# Minibinder variants against the outer-membrane lipoprotein LolB

Target, LolB from Burkholderiales: MSLRIESEPVQTFAALFELRGSAEAGDLTLTTPIGSTLAQLHWAPGEALLKDGNHTRRFDSVDALIEAATGAAIPVGALFGWLAGRSDPVPGWKPDLAQLGNGRLQAVRESPNPRADLRIVFERS

Starting binder: SNLLGILLMEPGKGKAIVLLMGRDDDGTVYRMLVIINYDKDKDEEIKDEIFDLFEKLFEEFKKEFREIVKKKNQ

Every structure and binding outcome here is a prediction from a modelled interface, not a measurement.

## The binder's sheet and loops

With N37D+E49F in place, the binder is predicted to bind worse than the starting design, which remains the running best. Binder N37, in strand 3, originally shares a backbone hydrogen bond with target Q11, while E49 in the binder's helix has no stable partner. The variant cannot be placed reliably on the target, and neither mutation can be singled out.

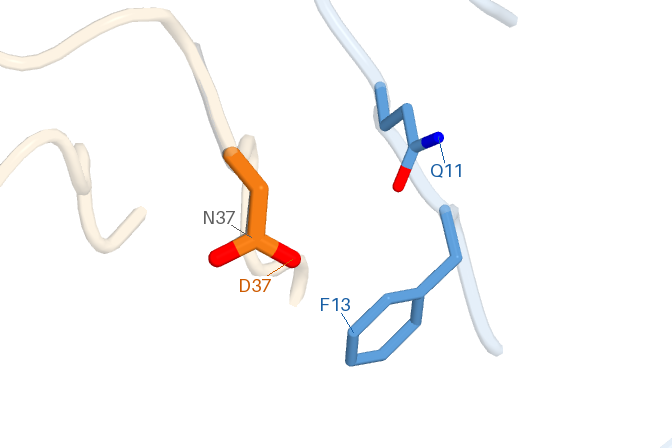
N37D overlaid on the earlier pose near target Q11 and F13, with the old side chain gray, the new one orange and target residues blue. These views use one predicted model apiece and draw its polar contacts as dashes; a bond that most other predictions lack is treated as absent in the text.

For I6K+Y38M, predicted binding is lower. In the running best, I6 of binder strand 1 rests against target I74 and I120, and binder loop residue Y38 meets target V10. The variant's placement is uncertain. A lysine among isoleucines may be costly, though losing the aromatic ring could also matter.

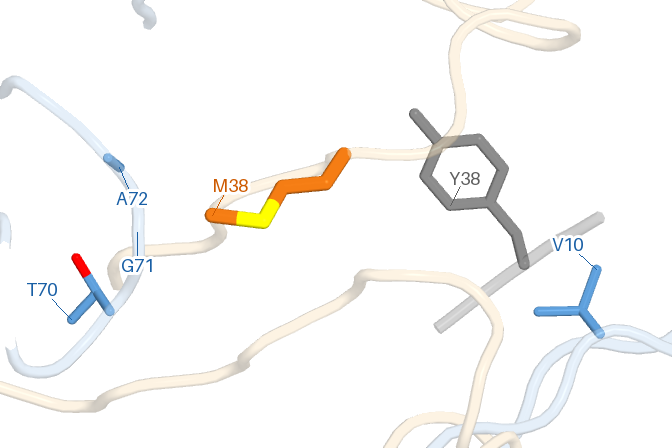
Y38M overlaid on the earlier pose, with target V10, T70, G71 and A72.

Were the binder to take on P11E, the expected result would be weaker binding. Binder P11 only grazes target P114 through D117, and the glutamate variant finds no convincing binding position. With so little direct contact to lose, the proline may matter mainly for holding its loop in shape.

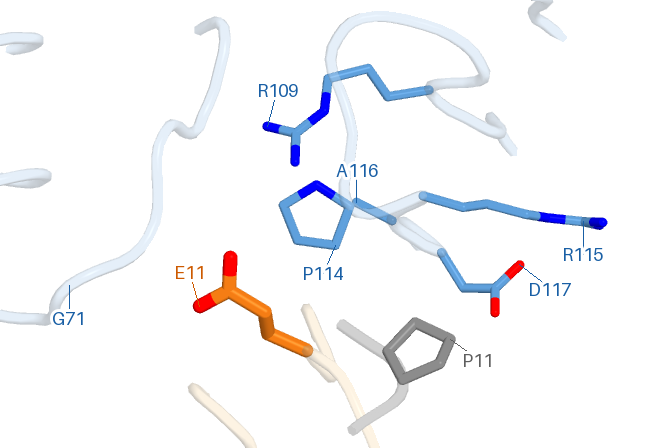
P11E overlaid on the earlier pose, with target R109 and P114 through D117.

With V29I in place, the binder is predicted to bind about as well as before. V29 in binder strand 3 touches target A23, whereas the isoleucine brushes target L19. The extra carbon seems to offer nothing useful.

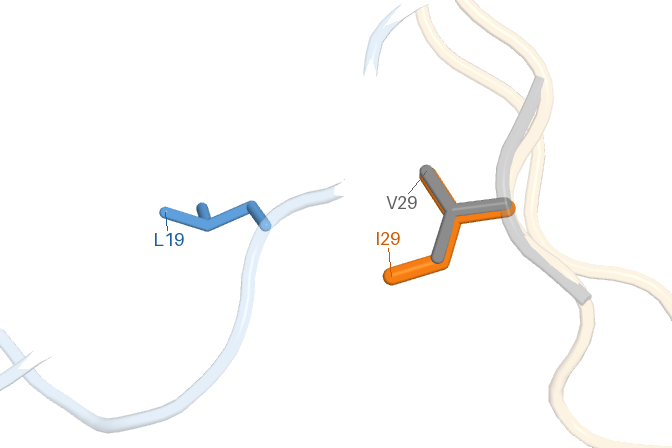
V29I beside target L19, with the old binder overlaid on the new pose.

For K13Q, computed binding is steady. Lysine and glutamine at this binder loop position both lie against target P114, which suggests that the contact needs no positive charge.

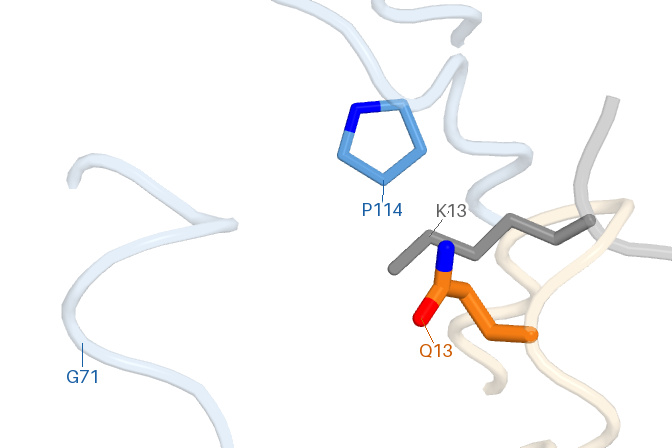
K13Q with target G71 and P114.

Were the binder to take on K42R, little change in binding would be expected. Neither basic side chain keeps a lasting target contact from this binder loop. The starting design is still the running best.

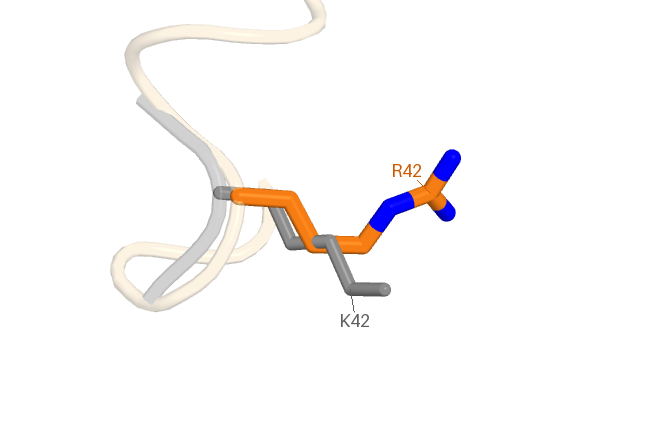
K42R with the old binder overlaid on the new pose and no target residue near enough to draw.

## Strand 3 and the start of strand 1

With L33R in place, the binder is predicted to bind better, and this variant becomes the running best. L33 in binder strand 3 leans on target T70. The arginine instead hydrogen bonds to the T70 backbone and lies along target E8, making a salt bridge and a backbone hydrogen bond with it. Binder R31 also gains backbone pairing with target Q11. Arginine's reach and charge plausibly link these target loops and help align strand 3 with the target's sheet.

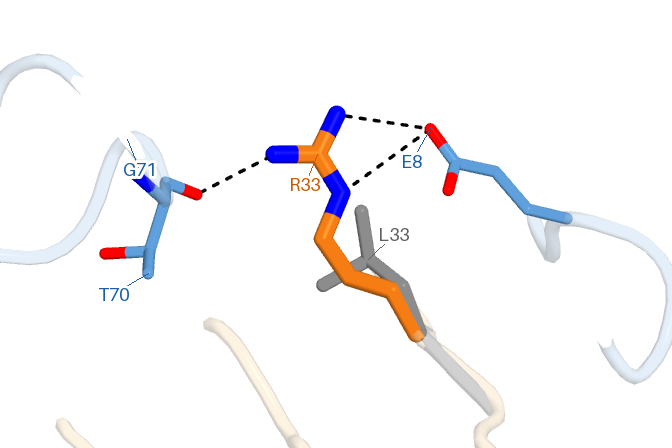
L33R with target E8, T70 and G71, the old binder overlaid on the new pose.

For I36M, predicted binding is about the same, so the mutation is not kept. Both side chains only skim target L3, R4 and I5. Binder I36 touches target T12 in the starting design, so strand 3 appears to sit differently once R33 is present.

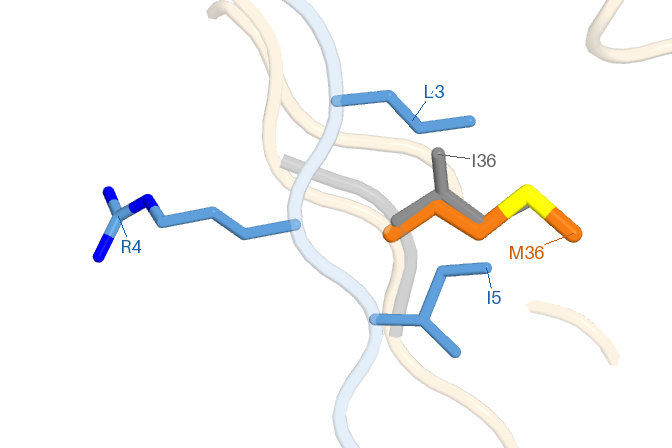
I36M with target L3, R4 and I5.

Were the binder to take on L3Y+M32R, the modelled result would be improved binding, and both mutations join the running best. Binder Y3 keeps strand 1's backbone bond to target E123 and also rests against that residue. In strand 3, binder R32 preserves methionine's contact with target V10 and adds a hydrogen bond to the backbone of target E8. These gains seem to outweigh the loss of a hydrogen bond from binder S1 to target S125 and a salt bridge from binder R66 to target E123. The mutations' separate shares are unknown.

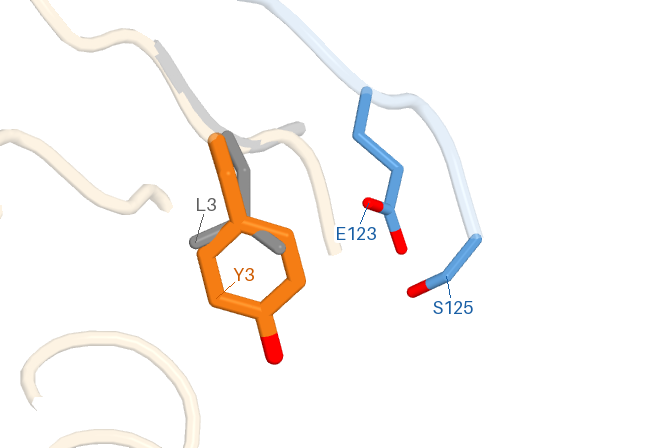
L3Y with target E123 and S125.

## The helix and strands 1 and 2

With K47N in place, the binder is expected to bind much as before, and the mutation is set aside. K47 in the binder's helix forms a salt bridge with target D117, while asparagine has no regular partner. Binder F51 also leaves D117, and binder Y38 picks up target L3. The salt bridge is either minor or compensated.

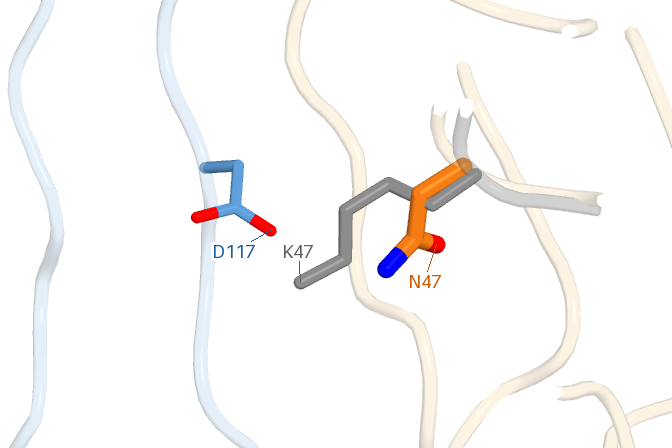
K47N with target D117.

For M9H, modelled binding is steady, and the running best is unchanged. This position in binder strand 1 bonds to target D117 through the backbone, which either residue can do. Contact with target L3 is gained by binder Y38 and lost by binder I50.

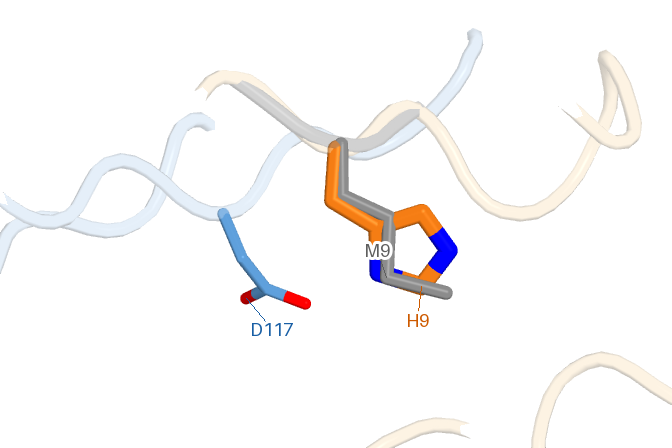
M9H with target D117.

Were the binder to take on Y3T+L7I, predicted binding would hardly change, so neither is carried forward. Both strand 1 positions keep their backbone bonds, to target E123 and R119 respectively. Binder T3 gives up tyrosine's packing against E123, while binder I7 still lies against R119. Among other shifts, binder R32 gains a hydrogen bond to target S7 and binder F58 reaches target F122. Beta-branched residues suit strands, which may explain the tolerance.

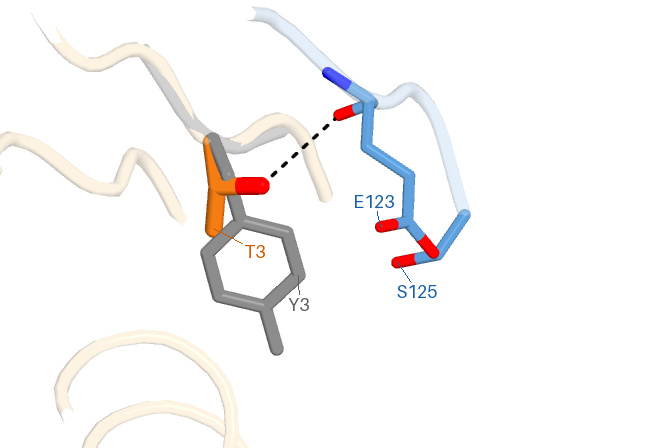
Y3T with target E123 and S125.

With I6H+L19H in place, the binder is predicted to bind far worse, and the pair is dropped. Binder I6 normally nestles against target I74 and I120, and L19 in binder strand 2 covers target T70. No dependable complex emerges with the histidines. Polar rings probably fit this largely nonpolar patch poorly, in line with the variant containing I6K, although position 6 is not changed alone in either.

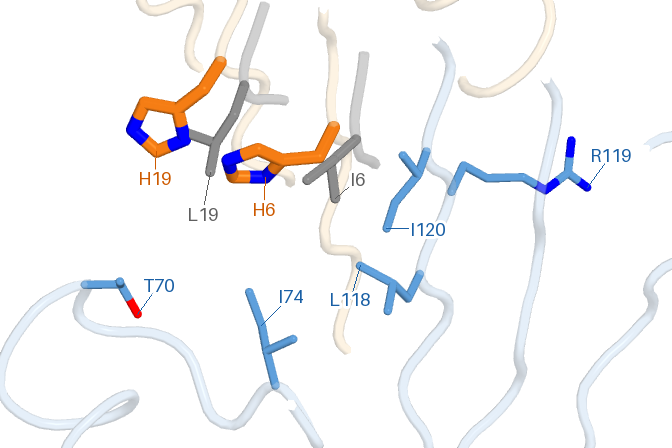
I6H+L19H with target T70, I74, L118, R119 and I120.

For L7R+L53V, computed binding is lower, and the running best stands. Binder R7 keeps its backbone bond and packing with target R119 and gains a salt bridge to target D117, but it also puts a positive charge beside R119. In the helix, binder L53 sits against target I5, which the shorter valine hardly reaches. Binder L8 and L19 also lose contact with target A72 and T70, respectively. Repulsion, looser packing or both may outweigh the new salt bridge.

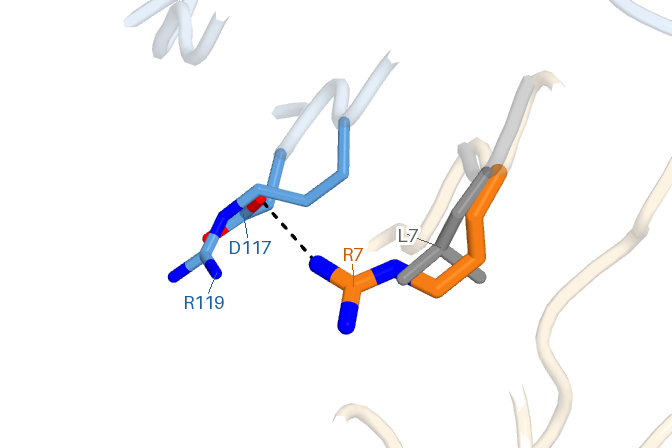
L7R with target D117 and R119.

## Backbone pairing along strands 1 and 3

Were the binder to take on M9H+R31K, the expected result would be better binding, and the pair enters the running best. Binder H9 keeps the backbone bond to target D117. Binder K31 retains backbone pairing with target Q11 and contact with target F13, but lies against Q11 where arginine makes a further hydrogen bond. Binder E10 also gains contact with target P114. Since M9H alone is neutral on the same background, R31K is the likelier cause, perhaps because a slimmer side chain fits more easily.

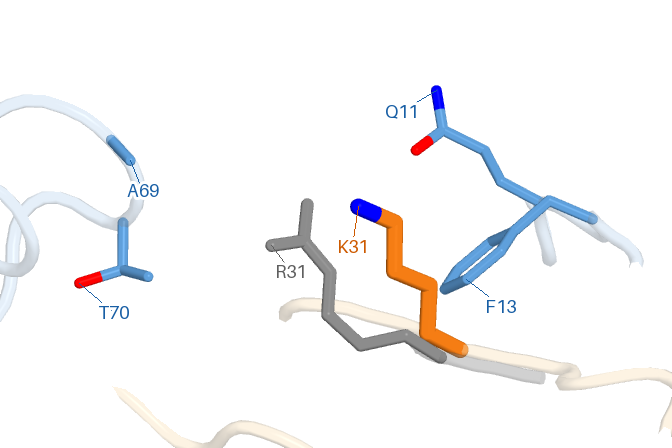
R31K with target Q11, F13, A69 and T70.

With Y3L+R33L in place, the binder is predicted to bind far worse, so neither reversion is kept. Both positions retain their backbone bonds, but binder L3 lacks tyrosine's packing against target E123. Binder L33 loses the salt bridge to target E8 and its hold on target T70, and binder I36 parts from target L3. The earlier gain from L33R alone points to position 33 as a major cause, though position 3 may contribute.

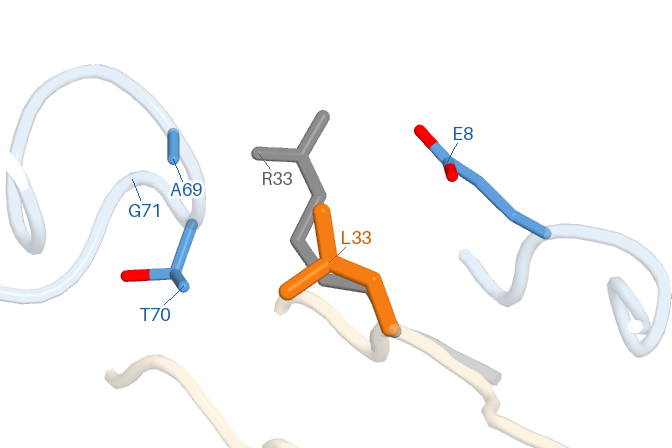
R33L with target E8, A69, T70 and G71.

For H9D+N37F, predicted binding is far lower, and the running best stays. Binder H9 and N37 pair through their backbones with target D117 and R4, respectively, but the variant has no well-defined position on the target. Aspartate could repel D117, and a bulky phenylalanine could disturb strand 3. The two effects cannot be separated.

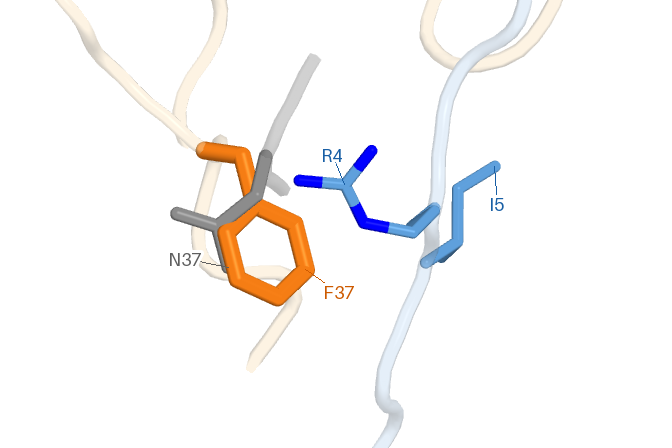
N37F overlaid on the earlier pose, with target R4 and I5.

Were the binder to take on K31A, the computed result would be improved binding, making this the running best. Binder A31 no longer lies against the side of target Q11, yet keeps the backbone bond to it and the contact with target F13. Farther along, binder N37 gains a hydrogen bond to target E6, and binder helix residues E45 and E49 meet target M1. The progression from arginine to lysine to alanine suggests that less bulk here lets the binder settle more snugly.

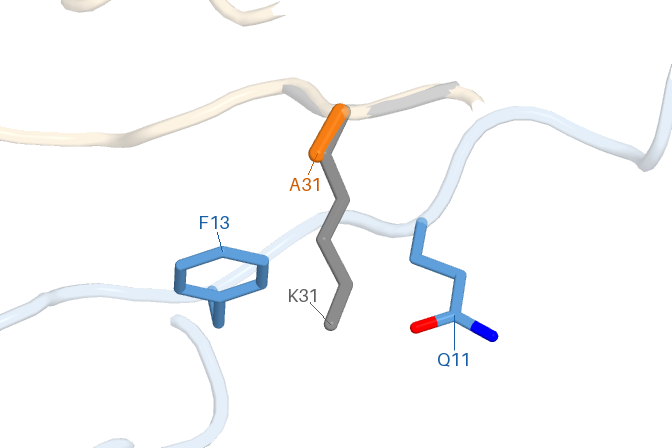
K31A with target Q11 and F13.

## The whole interface

The best design overall carries L3Y+M9H+R31A+M32R+L33R and is predicted to bind far better than the start.

Its sequence: SNYLGILLHEPGKGKAIVLLMGRDDDGTVYARRVIINYDKDKDEEIKDEIFDLFEKLFEEFKKEFREIVKKKNQ

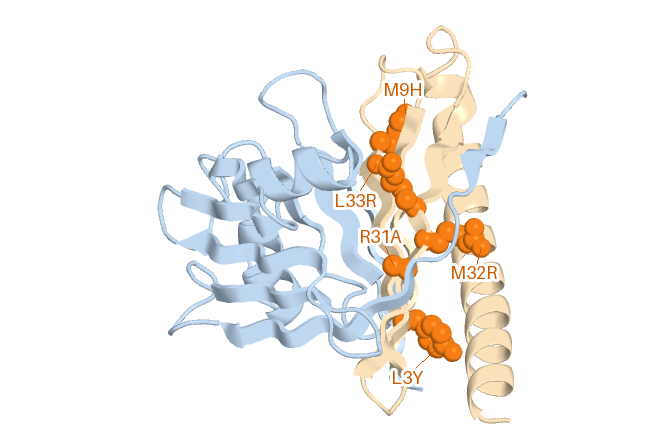
The final complex, with the target pale blue, the binder pale orange and side chains that differ from the start as orange spheres.

The predictions favor a binder that pairs its backbone with both ends of the target sequence. Binder strand 1 runs along target D117 to S125 through positions 1, 3, 5, 7 and 9. Strand 3 runs along target R4 to F13 through positions 29, 31, 33, 35 and 37.

The clearest side-chain preferences are arginine at binder position 33, bridging target E8 and T70, and a small residue at 31 beside target F13. Binder Y3 and R32 are favored as a pair, although threonine at 3 is tolerated alongside L7I. Binder position 9 accepts methionine or histidine. Nonpolar side chains appear to suit binder positions 6, 7, 8, 19 and 53. In the final model, binder F51, F54 and F58 cover the target strand from D117 to V121, while binder E10, E55 and K62 form salt bridges with target R109, R104 and E123, respectively.

The predictions disfavor glutamate in place of binder P11 and leucine at 33. Less certainly, because the mutations come in pairs, they argue against polar or charged residues at binder positions 6 and 19, a positive charge beside target R119, a negative charge beside target D117, a shorter side chain at binder position 53, and aspartate or phenylalanine in place of binder N37.